# Nanobody substitutions against a DUF424 family protein

The target is a DUF424 family protein from a Candidatus Aenigmatarchaeota archaeon.

Target sequence: MRAQQPNPSDPKKFWCKVYQTKHEVVAAICDEDVLGRTLEDEKFKLTVNRSFYGGLLIGERVALKIMQKVTIGNLMGEHIVEVALRGGFITRENLIFIDGVPHAQFAKLNQR

Starting nanobody, numbered sequentially: EVQLVESGGGLVQAGGSLRLSCVASGITIEDNVLAWYRQPPGNERDWVATIEGSDIFYADSVKGRFTVSRDNAKNTLYLQMNSLEPEDTATYYCWDLETQIWGQGTLVTVSS

Predicted structure:
């Protein structure tokens, strides 16, 4: 019988939307439970926009594959940021925290 | 060269069922990340479901009513839609993540 509550070993899911322009491929990826939240602390108030991140749900393996292929990654959430750190796409210096939620971006050199 | 062709749409009464098919060529359904989307009249496309290997993710609005499956021998993705509601009226598209290719869509109309 499957458990209804998440546990540490359950696969994490991410919202992902990919934008392709002439010169850039951008992936907007956030943790499943972060989409649509309003994040507010003493300095900032923002909403994790469904229009920007809300494409489709994917698993970690596909998120890594996407981050390998894109030129820019925009990442919101504890779990996707951890995935990107392990994959070497970002460093700790790239992180900002909003209402305790980490956010990071990476950009790769585009070769023509 | 890569094509996705949806079929099985039609007119159905509320509470009814319908099964959509998406036949792929130029890619292998088993090896790719595929999704179903729908576009209600006058609205933007909305994500319905993702199939990623053996994992299937559903939008909350269809969870428990819609089921995704595939037949690898026929290279075909299916969407079984049960307990249809008028709000399910839309053109349904299948989509492949890696190629970013859309099918032409198949219209589902649910009458009350």
């Amino acid at each position: 019988m499957r458990a209804q509550q998440p546990n540490p070993s359950d696969p994490k899911k991410f919202w992902c939307k990919v934008y392709q322009t002439k010169h850039e491929v951008v992936a907007a990826i956030c943790d499943e439970d972060v989409l649509g939240r309003t994040l507010e602390d003493e300095k900032f108030k923002l909403t994790v926009n469904r229009s920007f991140y809300g494409g489709l749900l994917i698993g970690e393996r596909v998120a890594l594959k996407i981050m390998q292929k894109v030129t820019i990654g925009n990442l919101m959430g504890e779990h996707i940021v951890e995935v990107a750190l392990r994959g070497g796409f970002i460093t700790r210096e790239n992180l900002i925290f909003i209402d305790g939620v980490p956010h990071a971006q990476f950009a790769k050199l585009n070769q023509r | 060269e890569v094509q996705l062709v949806e079929s099985g749409g039609g007119l159905v009464q509320a509470g009814g069922s319908l099964r959509l098919s998406c036949v792929a060529s130029g890619i292998t359904i088993e090896d790719n990340v595929l999704a179903w989307y729908r576009q209600p009249p006058g609205n933007e496309r909305d994500w319905v479901a993702t199939i990623e290997g053996s994992d299937i993710f559903y939008a909350d609005s269809v969870k428990g009513r819609f089921t995704v499956s595939r037949d690898n021998a026929k290279n075909t993705l299916y969407l079984q839609m049960n307990s249809l509601e008028p709000e399910d009226t839309a053109t349904y598209y299948c989509w492949d993540l890696e190629t970013q290719i859309w099918g032409q869509g198949t219209l589902v109309t649910v009458s009350s």

All structures and binding outcomes described here come from computation, not from experiment.

## Trial 1: Leu97Lys and Glu98Pro

In the nanobody's CDR3, Leu97 rests against target Ile66, while Glu98 forms salt bridges with target Lys65 and Lys69. Substituting lysine and proline is predicted to diminish binding sharply, so the starting design remains the template, the best design so far. The variant cannot be placed reliably. Adding a positive charge and removing a negative one probably suits this lysine-bearing helix poorly.

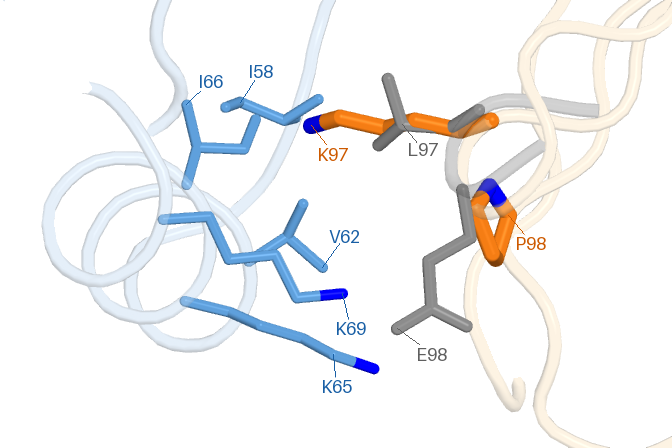
Leu97Lys and Glu98Pro overlaid on the template pose near target Lys65, Ile66 and Lys69, with old side chains gray, new ones orange and target residues blue. Here and below, any dashes link polar atoms that lie close in one sampled model; some don't hold up in repeat predictions, and the text doesn't count them.

## Trial 2: Val33Ser and Glu52Leu

Val33 in CDR1 and Glu52 in CDR2 both touch target Val62, and Glu52 hydrogen-bonds to the backbone of target Gly59. The pair is predicted to diminish binding greatly and is discarded. No dependable binding geometry emerges. Serine offers less nonpolar surface and leucine's side chain cannot hydrogen-bond, so either could be responsible.

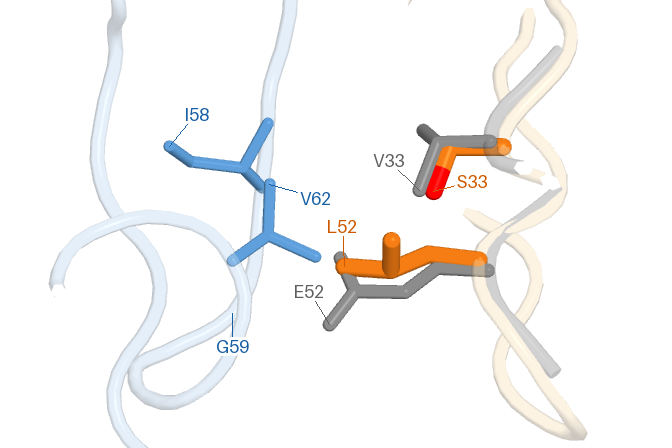
Val33Ser and Glu52Leu overlaid on the template pose near target Gly59 and Val62.

## Trial 3: Ala35Glu and Leu97Ile

Ala35 in CDR1 grazes target Leu56, and Leu97 meets target Ile66. Predicted binding falls steeply with these substitutions, and the template stands. The variant's position is uncertain. Glutamate may put a charge against a hydrophobic surface, while isoleucine's branching may alter the fit.

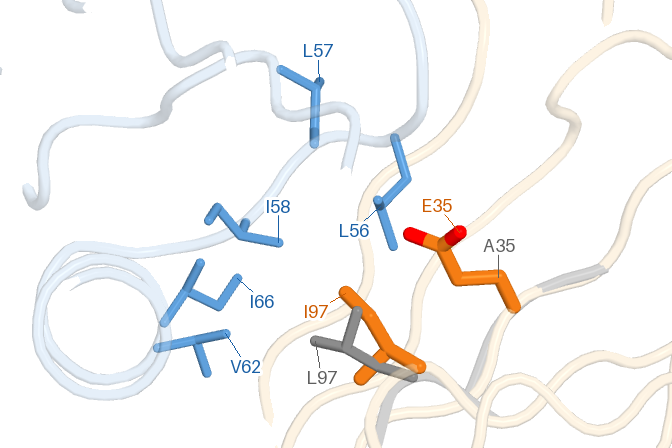
Ala35Glu and Leu97Ile overlaid on the template pose near target Leu56 and Ile66.

## Trial 4: Glu52Asp and Gln100Phe

Glu52 contacts target Gly59 and Val62, whereas Gln100 in CDR3 only brushes target Val18. Together the substitutions are predicted to boost binding, and the variant becomes the template.

Asp52 keeps the Val62 contact and trades the backbone hydrogen bond for a salt bridge with target Arg61. Phe100 lies across target Val18, Gln20 and Val25. Both charge pairing and better coverage of the target's strands plausibly help, though their shares are unknown.

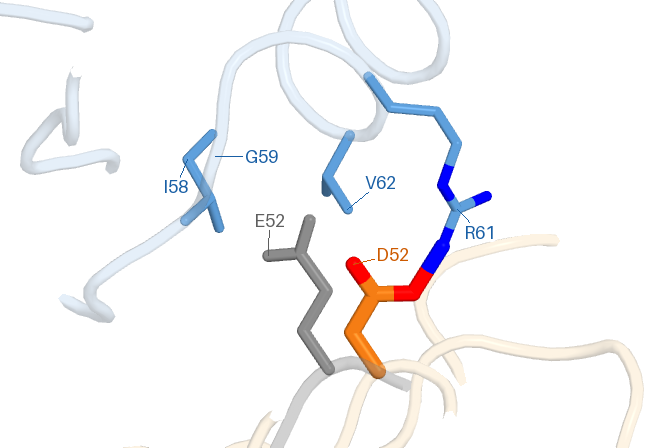
Glu52Asp beside target Gly59, Arg61 and Val62.

## Trial 5: Glu98Asp

In this template, Glu98 leans on target Lys65, forms a salt bridge with it, and makes a backbone hydrogen bond to target Lys69. Shortening it to aspartate is predicted to boost binding, and Asp98 is carried forward. These interactions persist, and the residue now nestles against Lys69 too. The shorter, less flexible side chain may hold its charge in place at a lower entropic cost.

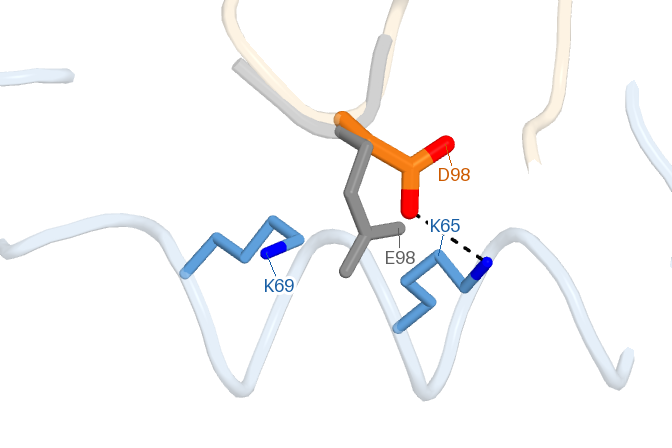
Glu98Asp with target Lys65 and Lys69.

## Trial 6: Leu97Phe

Leu97 now touches target Val62 and Ile66. Phenylalanine is predicted to leave binding essentially unchanged, so the template keeps leucine.

The ring additionally reaches target Cys16 and Leu56, and the nanobody's Phe100 gains contact with target Ile66. However, Asp98 no longer sits snugly against target Lys65. The gains and the loss may cancel: more contact need not mean a better design.

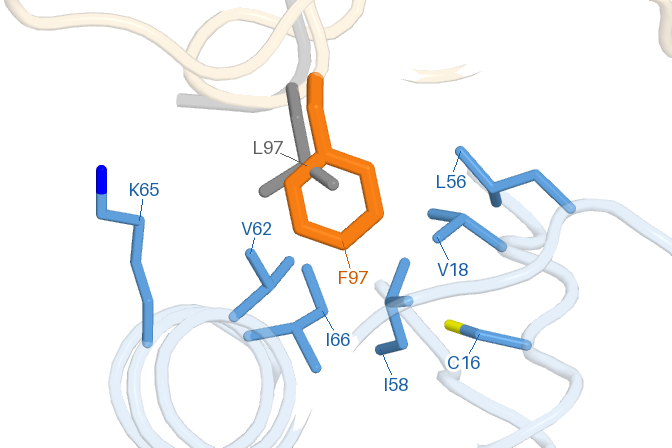
Leu97Phe among target Cys16, Leu56, Val62 and Ile66.

## Trial 7: Asp52Glu and Phe100Val

Asp52 pairs with target Arg61 and touches Val62, while Phe100 covers target Val18, Gln20, Val25 and Lys69. This combination is predicted to diminish binding markedly and is not kept.

Glu52 adds a salt bridge to target Lys65, but Val100 reaches only Val18 and Gln20, and the nanobody's Leu97 loses target Val62. The extra ion pair apparently cannot offset the reduced packing, although neither substitution is tested alone.

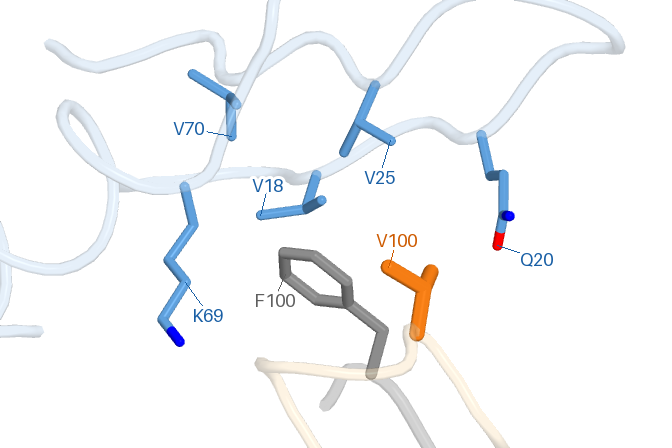
Phe100Val near target Val18, Gln20, Val25 and Lys69.

## Trial 8: Val33Thr and Phe57Tyr

Val33 sits against target Val62, and Phe57 in CDR2 lies over target Lys13, Leu57 and Ile58. The two substitutions are predicted to boost binding greatly, and both enter the template.

Thr33 retains Val62 and adds a hydrogen bond to target Lys65, while Tyr57 keeps the ring's contacts. Each adds a hydroxyl with little change in shape, which probably preserves the fit. The new hydrogen bond is an attractive explanation, but tyrosine may contribute too.

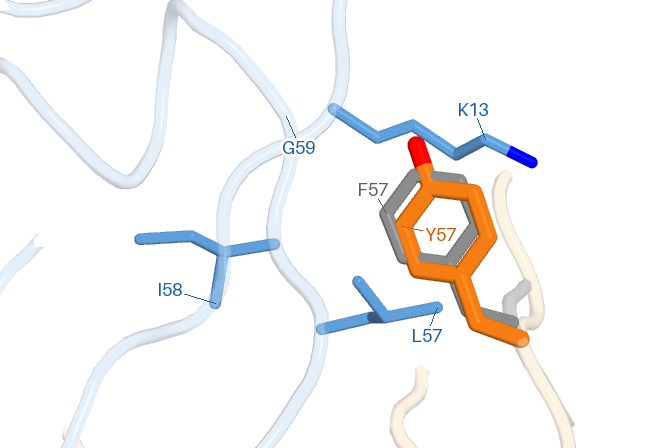
Phe57Tyr against target Lys13, Leu57 and Ile58.

## Trial 9: Asp52Ile and Tyr57Phe

Asp52 engages target Arg61 and Val62, and Tyr57 covers target Lys13, Leu57 and Ile58. Making both more hydrophobic is predicted to diminish binding severely, leaving the template unchanged. No trustworthy complex results. Isoleucine cannot form the salt bridge, a plausible cause, though losing the tyrosine hydroxyl may also matter.

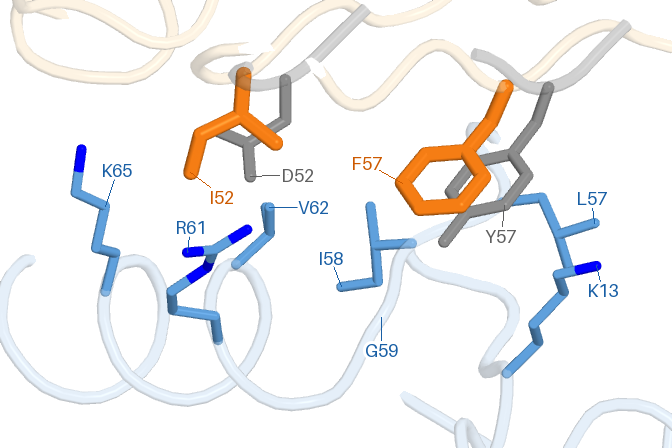
Asp52Ile and Tyr57Phe near target Lys13, Leu57, Ile58 and Arg61.

## Trial 10: Asn32Tyr and Leu97Asp

Asn32 in CDR1 skims target Lys65, while Leu97 contacts target Val62 and Ile66. A large drop in binding is predicted, and the pair is set aside.

Tyr32 finds no lasting partner. Asp97 gives up the hydrophobic contacts and pairs with Lys65, while Asp98 loses its own salt bridge and packing there. Nanobody Tyr37 gains packing against target Gly55, but Trp95 loses target Val18. The new acid seems merely to displace an existing ion pair, at the expense of nonpolar contact.

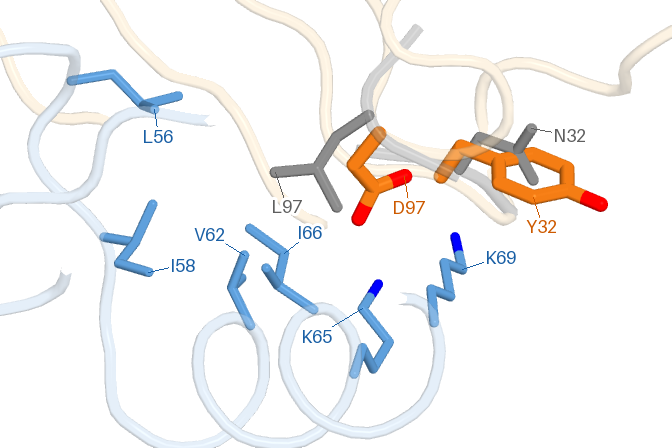
Asn32Tyr and Leu97Asp near target Val62, Lys65 and Ile66.

## Trial 11: Leu97Tyr and Phe100Arg

Leu97 and Phe100 together cover target Val18, Gln20, Val25, Val62 and Ile66. Tyrosine and arginine are predicted to diminish binding greatly, and neither is adopted. The modelled placement is unreliable. A hydroxyl and a positive charge may both be costly to bury on this mostly nonpolar patch.

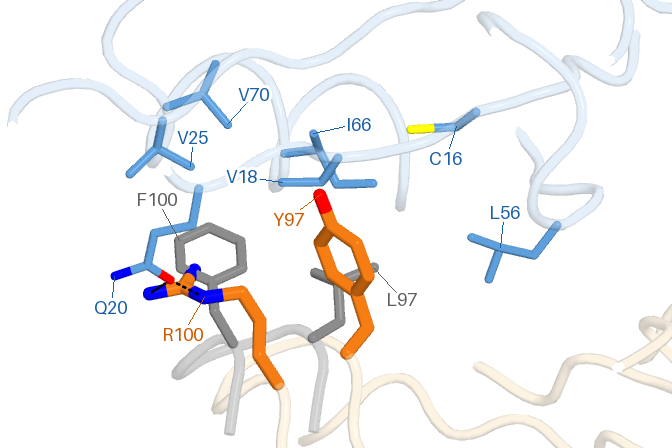
Leu97Tyr and Phe100Arg overlaid on the template pose near target Val18, Val25 and Ile66.

## Trial 12: Asp52Glu and Asp98Glu

Asp52 and Asp98 form salt bridges with target Arg61 and Lys65, respectively. Lengthening both is predicted to diminish binding sharply, so the aspartates stay.

Glu52 exchanges its salt bridge for a hydrogen bond to the backbone of target Gly59. Glu98 gains a salt bridge with target Lys69, but the nanobody's Thr33 loses its hydrogen bond to Lys65. Longer acids may disturb this polar network despite carrying the same charge.

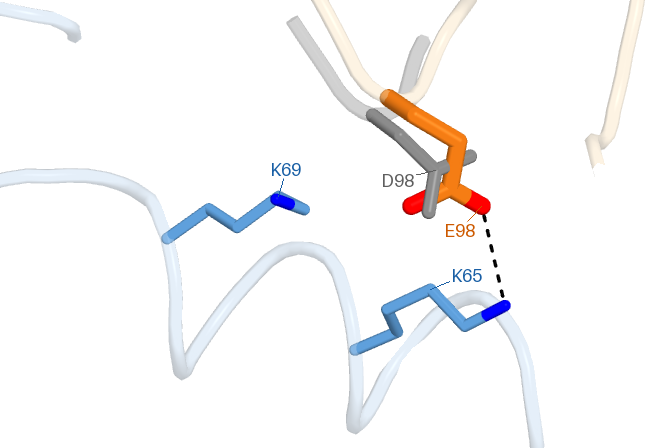
Asp98Glu beside target Lys65 and Lys69.

## Trial 13: Asn32Lys and Asp52Ser

Asn32 lies at the fringe of target Lys65, and Asp52 contacts target Arg61 and Val62. The variant is predicted to diminish binding considerably and is dropped.

Lys32 makes no stable contact, and Ser52 keeps only a hydrogen bond to Arg61. In CDR3, Leu97 loses target Val62 and Asp98 loses its packing against Lys65. Shifting the nanobody toward positive charge probably works against this basic helix.

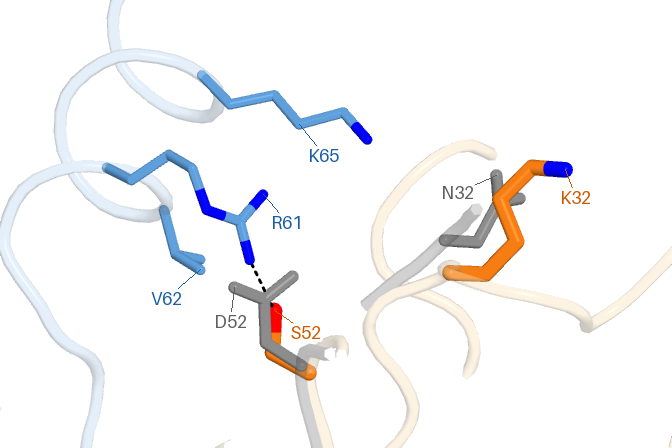
Asn32Lys and Asp52Ser near target Arg61, Val62 and Lys65.

## Trial 14: Asp52Ser and Tyr57Arg

Asp52 pairs with target Arg61, while Tyr57 rests on target Lys13, Leu57 and Ile58. Here the substitutions are predicted to diminish binding heavily, and the template is retained.

The nanobody docks differently, with Ser52 lacking a steady partner and Arg57 hydrogen-bonding to the backbone of target Glu42. Removing both the acid and the ring may leave CDR2 too little hold on the original site.

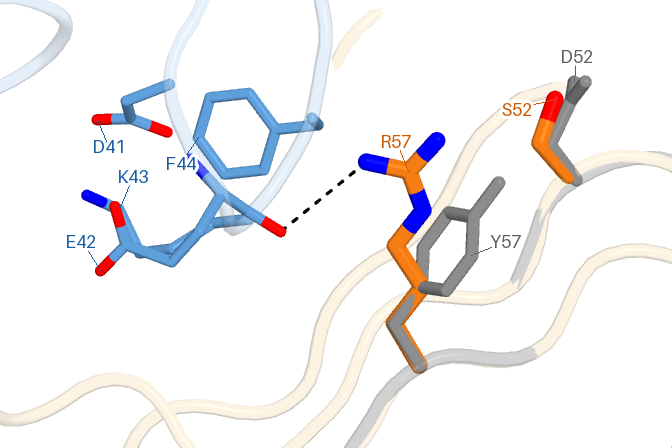
Asp52Ser and Tyr57Arg near target Glu42, with the template laid onto the new pose.

## Trial 15: Asp98Glu

Asp98 lies against target Lys65 and Lys69, with a salt bridge to the first and a backbone hydrogen bond to the second. Glutamate alone is predicted to diminish binding greatly, so aspartate remains.

Glu98 keeps these interactions, and the nanobody's Asp52 even gains a salt bridge with Lys65, so the contacts do not explain the loss. The result does agree with trial 5, and suggests that this substitution could by itself account for trial 12.

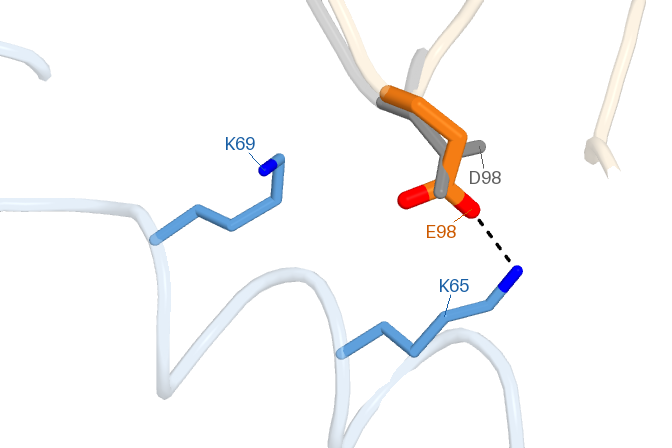
Asp98Glu next to target Lys65 and Lys69.

## Trial 16: Thr33Tyr and Thr50Ser

Thr33 contacts target Val62 and Lys65, and Thr50 in CDR2 hydrogen-bonds to the backbone of target Leu57. Predicted binding is much diminished, and both threonines are kept.

Tyr33 spreads over target Leu56, Ile58 and Val62 and takes over the Leu57 hydrogen bond, abandoning Lys65. Ser50 only grazes Leu56. Although Leu97 gains contact with Lys65, Asp52 loses Val62 and Tyr57 loses Ile58, suggesting that the bulky ring crowds its neighbors.

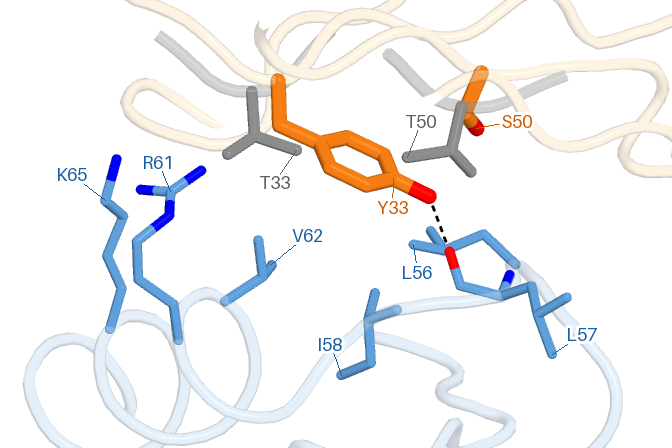
Thr33Tyr and Thr50Ser near target Leu56, Leu57, Ile58 and Val62.

## Trial 17: Asn32Asp and Leu97Tyr

Asn32 makes slight contact with target Lys65, and Leu97 sits against target Val62 and Ile66. These substitutions are predicted to diminish binding steeply and are not carried forward. No well-defined complex emerges. Because phenylalanine is tolerated at 97, the tyrosine hydroxyl is a suspect, as in trial 11, but both trials include a second substitution.

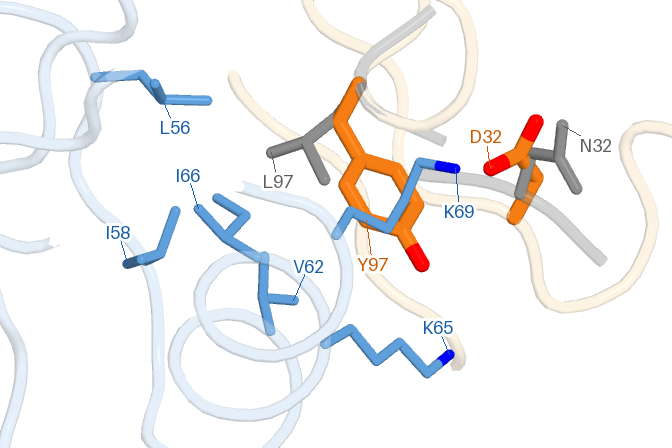
Asn32Asp and Leu97Tyr overlaid on the template pose near target Val62, Lys65 and Ile66.

## Trial 18: Thr33Lys

Thr33 touches target Val62 and hydrogen-bonds to target Lys65. Lysine is predicted to diminish binding drastically, and threonine stays. The nanobody adopts another pose, with Lys33 hydrogen-bonding to the backbone of target Lys45. A long, positive side chain probably fits poorly beside Val62 and repels Lys65.

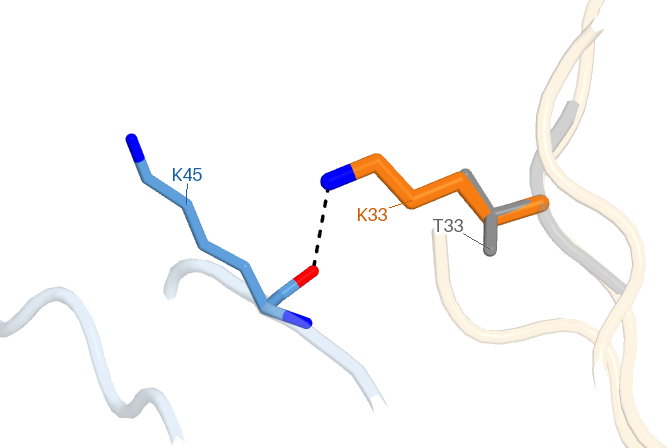
Thr33Lys near target Lys45, with the template laid onto the new pose.

## What the predictions favor

The best design is the template from trial 8, carrying Val33Thr, Glu52Asp, Phe57Tyr, Glu98Asp and Gln100Phe. It has a confidently modelled interface and is predicted to bind far better than the starting nanobody.

Final sequence: EVQLVESGGGLVQAGGSLRLSCVASGITIEDNTLAWYRQPPGNERDWVATIDGSDIYYADSVKGRFTVSRDNAKNTLYLQMNSLEPEDTATYYCWDLDTFIWGQGTLVTVSS

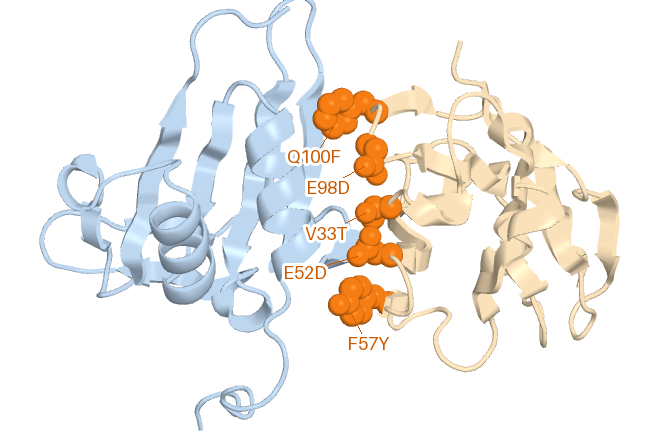
The final complex, with the target pale blue, the nanobody pale orange and the substituted side chains as orange spheres.

The predictions favor hydrophobic coverage of the target's strands and adjoining helix. Nanobody Trp47 and Trp95, neither varied here, flank target Leu56, and Thr50 hydrogen-bonds to the backbone of target Leu57. The preferred designs have an aromatic ring at nanobody position 57 over target Leu57 and Ile58, leucine or phenylalanine at 97 against target Val62 and Ile66, and phenylalanine at 100 over target Val18 and Val25.

The helix's basic residues favor short polar partners on the nanobody: Asp52 for target Arg61, and Thr33 and Asp98 for target Lys65. Evidence is clearest for Asp98, which is tested alone; most other preferences rest on paired substitutions. The predictions argue against added positive charge, longer acids at 52 and 98, bulky residues at 33, and polar or charged groups at 97 and 100.